# Substitutions in a nanobody against a DUF3768 protein

The target is a DUF3768 domain-containing protein from the Rhizobium/Agrobacterium group.

Target sequence: MEKVVDPKIFRIRYLNDELRTEGSCRNGRVVAAGRLAQEHEKIGAVAAAVAAFDEWSDGDDPYGEHDFGKLDVDGEAVIWKIDYFSLDELHGSDHPEDPNVTVRILTLMFAEDY

Starting nanobody, numbered sequentially along the chain: QVQLVESGGGLVQAGGSLRLSCAASGLTDDIVLKGWFRQAPGKEREFVAAIGRNGSAVYADSVKGRFTISRDNSKNTQYLQMNSLKPEDTAVYYCAALLLGEDPEQDLQWYWGQGTQVTVSS

Structure prediction before any mutation:
């Protein structure tokens, strides 16, 4: 069986990278969660480090969507992830490659809250 | 809710220096991060440097040791000192600010300036 790489992955990666590195895309949001949401003085450094993130691995990014990463920020373990929802935000999106029907949420958090 | 205006770009020889400035106005008390991104022709915008409320600064690996971000909170102004410039630093540089949003999750919103051109000739 010959497997063709799904071109939707490249579109999903583009949209995820746009949200992460530029802070916005259509129907995209960035949020801080858990302890990080309470520590306003640290949110900026975490967000900047996530925007600079480029350490992709097969373990953390097996499909190449660029939807998850881990890093250290000022000695604290950080996780970021992107989730895809339908526009009503009640279900996962059936079309994560289409920003017109998908709410894309980048969540920043300390790893302890993952 | 904030406006950001960059200045200080221009043409410089390799090995030279420039200092970029960014003045912020509007609801500046909500800013949690001040930063700089850049975009070279045909490339995606990339992170350069940022400084948080607590004074912690973060730099892209490509500029560490050469660029320094700083701020003057009394003037709502941030600066990027760029030393030892290389032709690959040629780009439009964008001032950026990250603002706190609303609960229950802490929404975050980036605001951008219009950009200032930096050209490094060999």

Every structure and outcome here is a computational prediction, with nothing measured in the lab.

## Step 1: Arg53Val + Asp107Glu + Leu108Trp

This change is predicted to hurt binding, so the starting nanobody remains the template, the best design so far. In the binder's CDR3 loop, Leu108 makes a backbone hydrogen bond with target Val30 and rests against target Val30 and Ile43, while binder Arg53 and Asp107 only graze the surface. The variant cannot be placed reliably. Tryptophan may be too bulky here, though any of the three substitutions could be responsible.

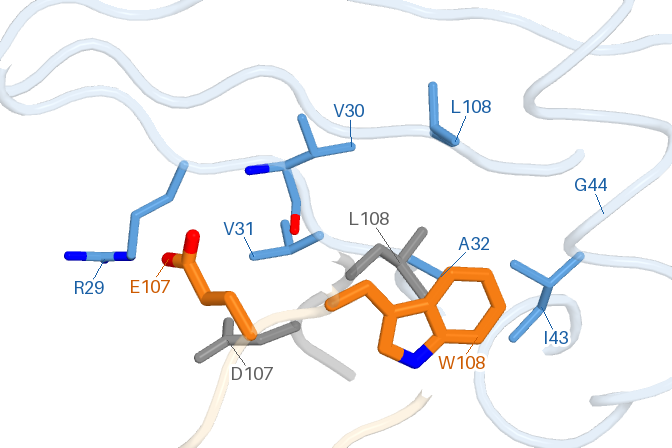
Leu108Trp and Asp107Glu laid onto the template's pose, with old side chains gray, new ones orange, and target residues including Arg29, Val30 and Ile43 blue. The close-ups each come from a single predicted structure, whose polar contacts are dashed; the discussion ignores those that don't recur across predictions.

## Step 2: Leu33Met + Gln106Val + Trp110Tyr

The variant performs better than the template in the prediction and replaces it. Binder Val106 gives up glutamine's hydrogen bond to target His40 but keeps the backbone bond to target Ala32 and the packing on Ala37, small nonpolar neighbours that plausibly suit valine. Binder Met33 and Tyr110 retain target Gly44 and Gly23, respectively, while letting go of Ala48 and Glu22. Elsewhere, binder Val32 gains target Ile43 and binder Arg53 gains target Glu41. No single substitution can take the credit.

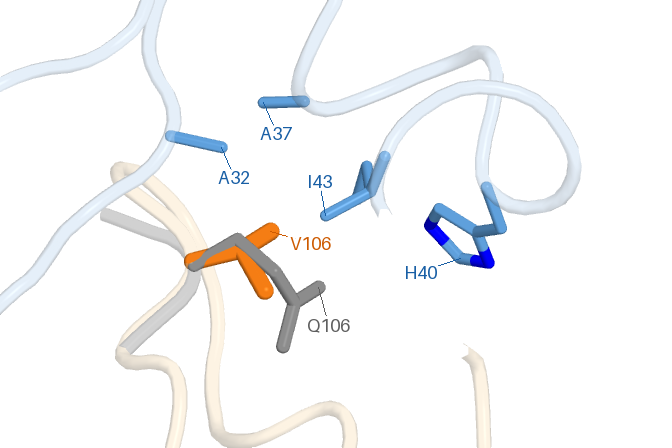
Gln106Val beside target Ala32, Ala37, His40 and Ile43.

## Step 3: Glu105Arg

Glu105Arg leaves predicted binding essentially unchanged and is not kept. The glutamate only brushes target Val31 and Ala32. Arginine packs against Val31 but brings its positive charge near target Arg29, so packing and repulsion may cancel.

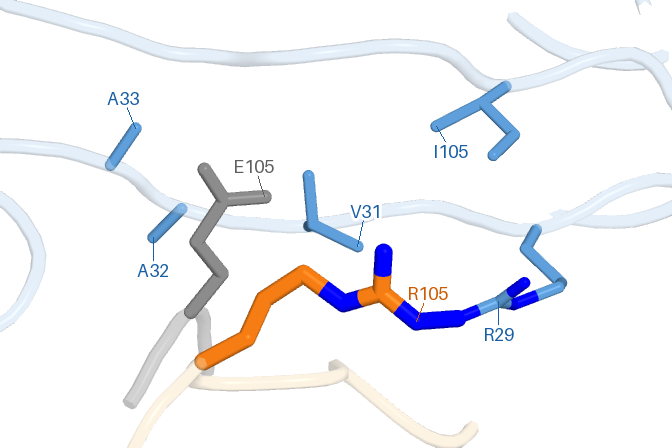
Glu105Arg near target Arg29, Val31 and Ala32.

## Step 4: Asp29Ser

With Asp29Ser introduced, computed affinity holds about steady, and the template stays. Neither residue at this CDR1 position makes lasting contact with the target, which probably explains why removing the charge matters little.

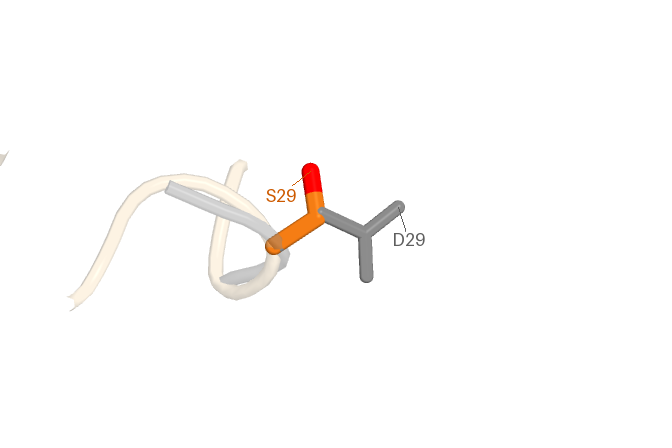
Asp29Ser, with no target residue near enough to draw.

## Step 5: Val32Leu + Gly52Ala + Asp107Glu

This change helps predicted binding and is carried forward. Binder Leu32 keeps valine's contact with target Ile43. Binder Ala52 sets a methyl group against target Gly44 and Ala45, where glycine had no stable contact, and the longer Glu107 settles against target Arg29, whose charge complements its own. Binder Phe37 also gains target Thr21, while binder Phe47 and Arg53 lose target Ala48 and Glu41. Slightly larger side chains may be filling gaps.

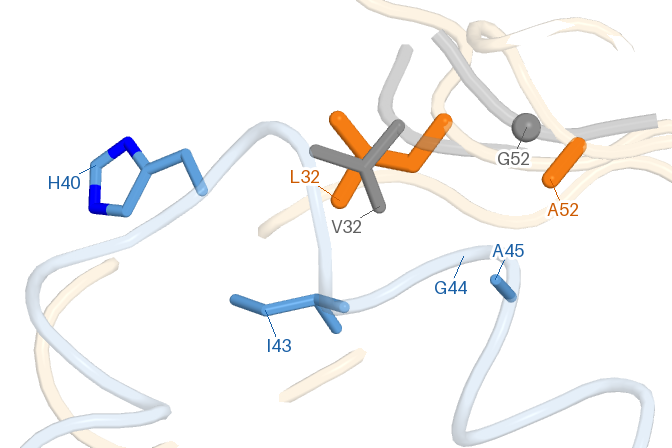
Val32Leu and Gly52Ala beside target His40, Ile43, Gly44 and Ala45.

## Step 6: Ala50Trp + Ser56Asn + Tyr110Lys

The modelled variant performs worse than the template and is dropped. Binder Lys110 looks attractive: where tyrosine lay against target Glu22 and Gly23, it forms a salt bridge with Glu22 and hydrogen bonds to that residue's backbone and target Ser24. But binder Asn56 loses serine's hydrogen bond to target Asp74, and Trp50, like the alanine before it, only skims the target. A new salt bridge does not guarantee a net gain.

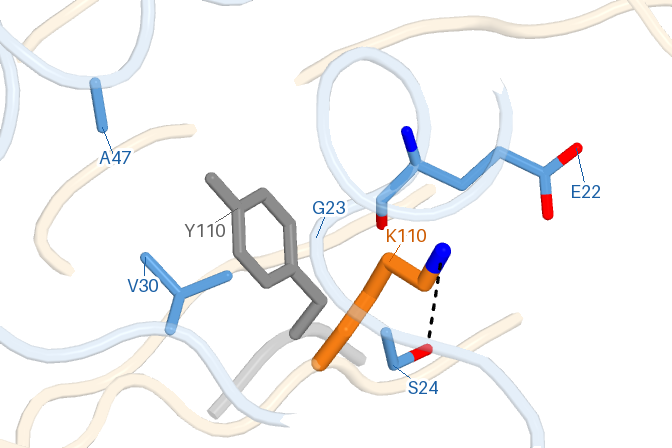
Tyr110Lys beside target Glu22, Gly23 and Ser24.

## Step 7: Glu107Val + Leu108Phe + Tyr110Phe

These substitutions greatly weaken predicted binding and are discarded. They remove the binder's acid beside target Arg29, put a ring where leucine meets target Val30 and Ile43, and take away a hydroxyl near target Glu22. No dependable pose emerges, so contacts cannot show which matters most.

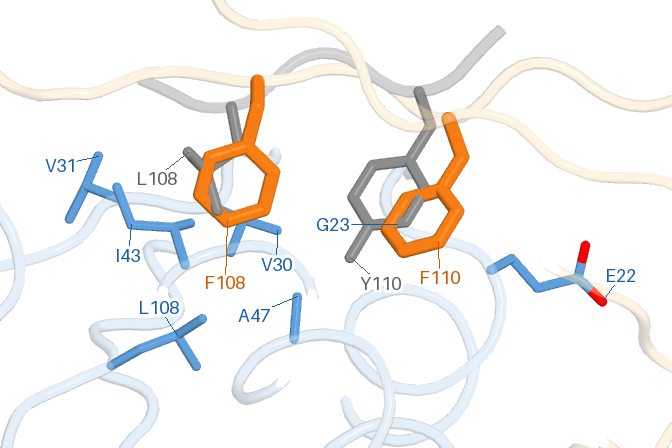
Leu108Phe and Tyr110Phe with target Glu22, Gly23, Val30 and Ile43.

## Step 8: Ser56Thr + Val58Gln + Leu108Trp

With these substitutions, expected affinity falls sharply, and the template stands. In the template, Ser56 bonds to target Asp74 and Val58 covers target Ala48 and Ala49, a nonpolar patch unlikely to suit glutamine. The variant's placement is again uncertain. An aromatic residue at binder position 108 is a recurring suspect, though other substitutions accompany it each time.

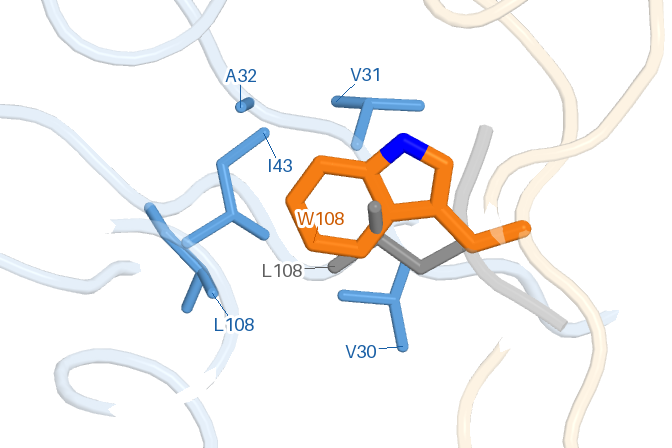
Leu108Trp with target Val30, Val31, Ala32 and Ile43.

## Step 9: Asn54Asp

The Asn54Asp change hurts predicted binding and is not kept. Binder Asn54 lightly touches target Glu41, Ala45 and Asp74. Aspartate grazes only Glu41, and binder Ser56 loses its hydrogen bond to Asp74. Since the side chain hardly changes size, repulsion from the two target acids is the likely cause.

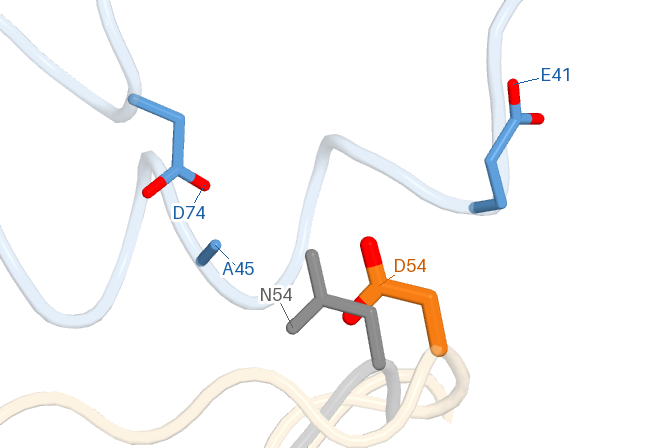
Asn54Asp near target Glu41, Ala45 and Asp74.

## Step 10: Ala57Ile

The Ala57Ile variant is predicted to outperform the template and takes its place. Neither side chain holds a contact with the target, but binder Phe47 regains target Ala48. Isoleucine may act indirectly by steadying CDR2, although the contacts do not establish this.

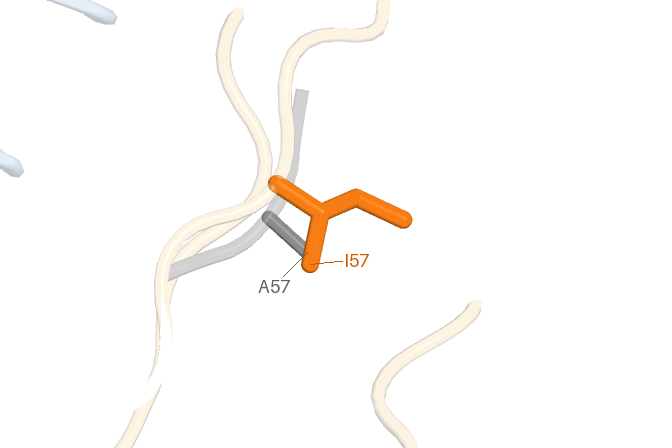
Ala57Ile, with no target residue within drawing range.

## Step 11: Thr28Ile + Val58Leu + Gly101Ile

This trio strengthens modelled binding and enters the template. Binder Leu58 covers target Ala48 and Ala49 as valine did, and positions 28 and 101 still make no lasting contact. In the binder's framework, Phe37 gains target Ala51, Trp112 bonds to the backbone of target Glu22, and Asp61 no longer sits near the like-charged target Asp54. The nanobody may be seated a little differently.

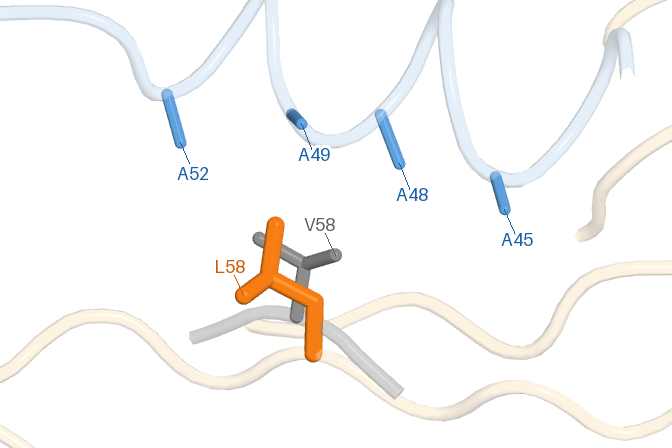
Val58Leu beside target Ala45, Ala48, Ala49 and Ala52.

## Step 12: Ser56Met + Asp103Lys + Tyr110Arg

With these introduced, predicted affinity drops steeply, so the template is retained. Binder Met56 trades the hydrogen bond to target Asp74 for packing on target Ala45, and Lys103 loses aspartate's faint contact with target His40. Binder Arg110 keeps target Gly23 and bonds to the backbone of target Thr21, but no longer lies against Glu22. As in step 6, losing serine's bond or tyrosine's ring may outweigh the new contacts.

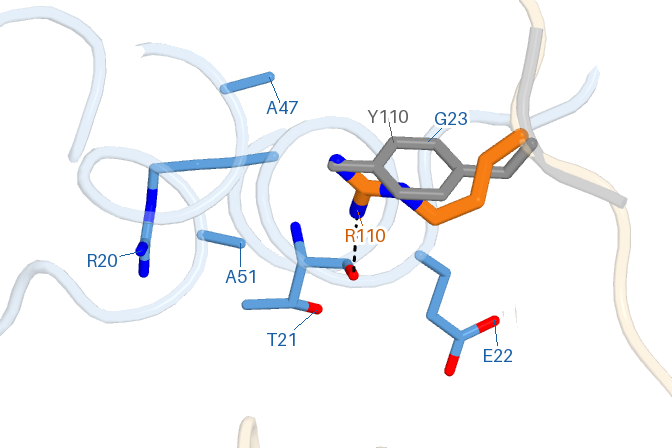
Tyr110Arg beside target Thr21, Glu22 and Gly23.

## Step 13: Arg53Ser + Leu100Asn + Leu108Glu

This change badly hurts predicted binding and is rejected. In the template, Leu100 leans on target His40, which Arg53 just reaches, and Leu108 meets target Val30 and Ile43. Burying a glutamate against those nonpolar residues should be costly, but the variant yields no trustworthy pose to support that inference.

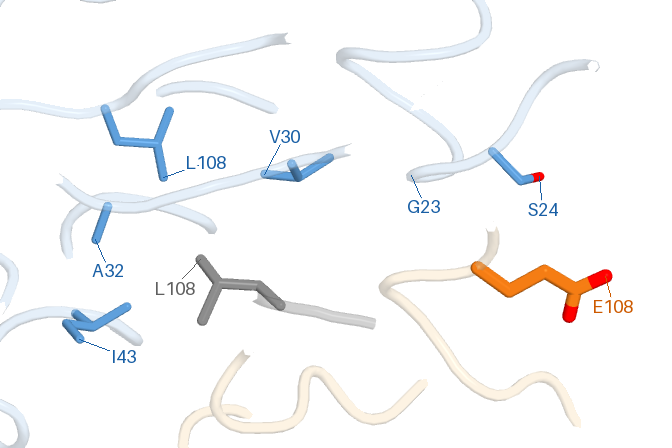
Leu108Glu laid onto the template's pose, near target Val30, Ala32 and Ile43.

## Step 14: Ala50Ser + Glu102Asp + Pro104Glu

The computed variant performs better and becomes the template. Binder Ser50 grazes target Ala48 just as alanine did, and positions 102 and 104 have no stable target contact before or after. The contacts do not explain this gain.

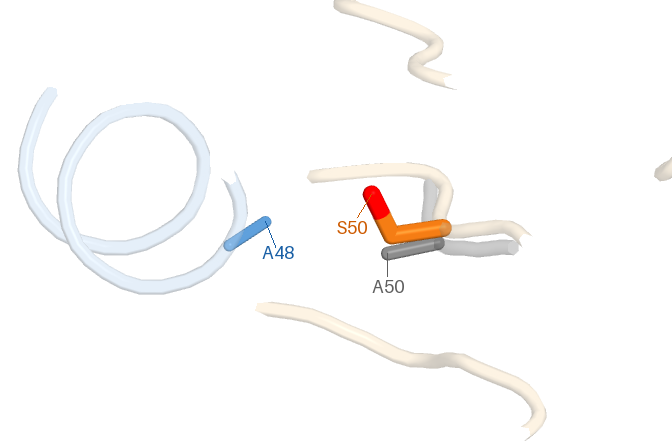
Ala50Ser beside target Ala48.

## Step 15: Leu108Met

Leu108Met leaves predicted binding about the same, so leucine stays. Methionine preserves the backbone bond and the packing on target Val30 and Ile43, and also reaches the target's Val31, Ala32 and its own Leu108. Meanwhile, binder Trp112 loses its bond to target Glu22. The site appears to accept a flexible nonpolar chain of roughly leucine's size.

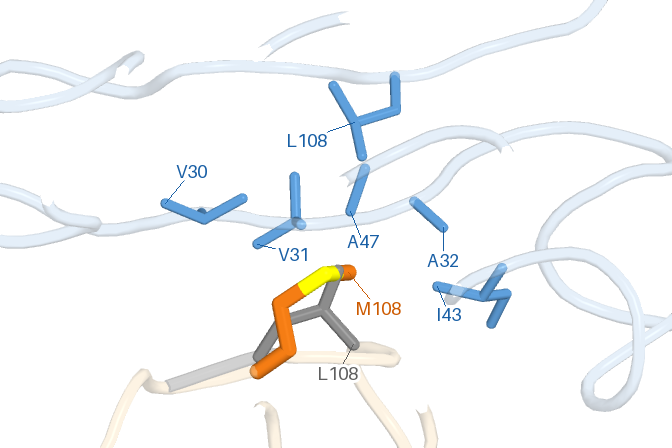
Leu108Met among target Val30, Val31, Ala32, Ile43 and Leu108.

## Step 16: Ala52Val + Leu58Ile + Glu107Gly

With these substitutions, modelled affinity falls a long way, and none is kept. Binder Val52 and Ile58 touch the same helix residues as before, but binder Asn54 and Ser56 lose their hydrogen bonds to the target's Glu41 backbone and Asp74. Branching close to the backbone may displace CDR2. Binder Gly107 also gives up target Arg29 and may loosen CDR3, even though binder Glu105 now forms a salt bridge with that arginine.

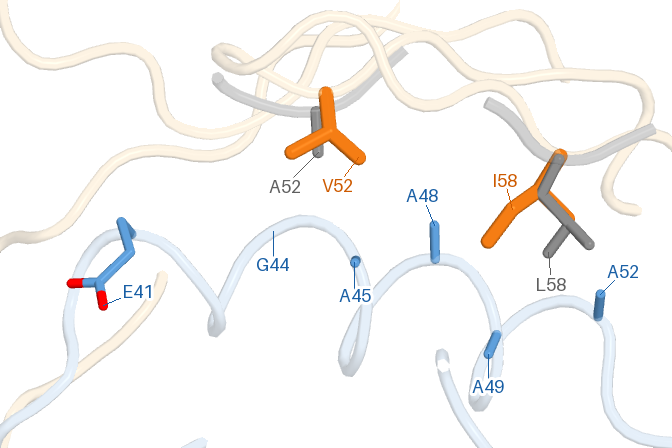
Leu58Ile and Ala52Val along target Gly44, Ala45, Ala48 and Ala49.

## The final design

The best design is the template from step 14, predicted to bind far better than the start. It carries the substitutions from steps 2, 5, 10, 11 and 14.

Final sequence: QVQLVESGGGLVQAGGSLRLSCAASGLIDDILMKGWFRQAPGKEREFVASIARNGSILYADSVKGRFTISRDNSKNTQYLQMNSLKPEDTAVYYCAALLLIDDEEVELQYYWGQGTQVTVSS

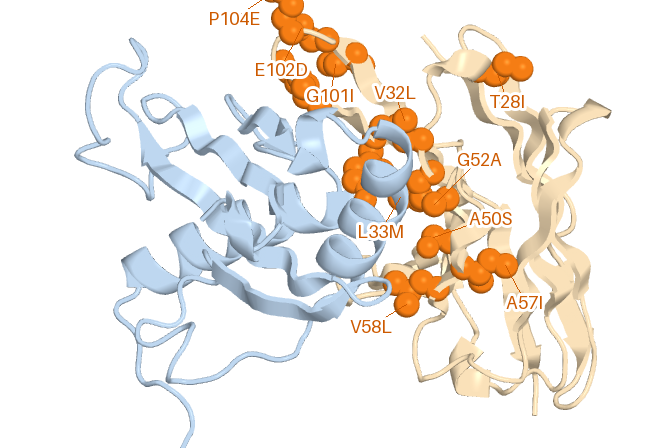
The final complex, with the target pale blue, the binder pale orange, and side chains that differ from the start as orange spheres.

## What this target wants from a binder

The predictions favor a CDR3 whose Val106 and Leu108 pair through their backbones with target Ala32 and Val30. Binder position 108 suits leucine or methionine; every variant with an aromatic or acidic residue there loses its reliable pose, though always alongside other substitutions. Nearby, the favored binder places Glu107 against target Arg29, Leu100 on target His40, and Tyr110 over target Glu22 and Gly23, with framework Arg45 and Trp112 also meeting Glu22.

Along the target helix from Ile43 to Ala52, the predictions favor nonpolar cover from binder Leu32, Met33, Phe37, Phe47, Leu58 and a small Ala52. At the acidic edge, they favor neutral, polar Asn54 and Ser56 on the binder: each variant that loses the serine's bond to target Asp74 fares worse.

They argue against an acid at binder position 54 and, less certainly, a basic residue at 110 or extra bulk at 52. Added contacts appear to count for little when the existing hydrogen bonds are lost.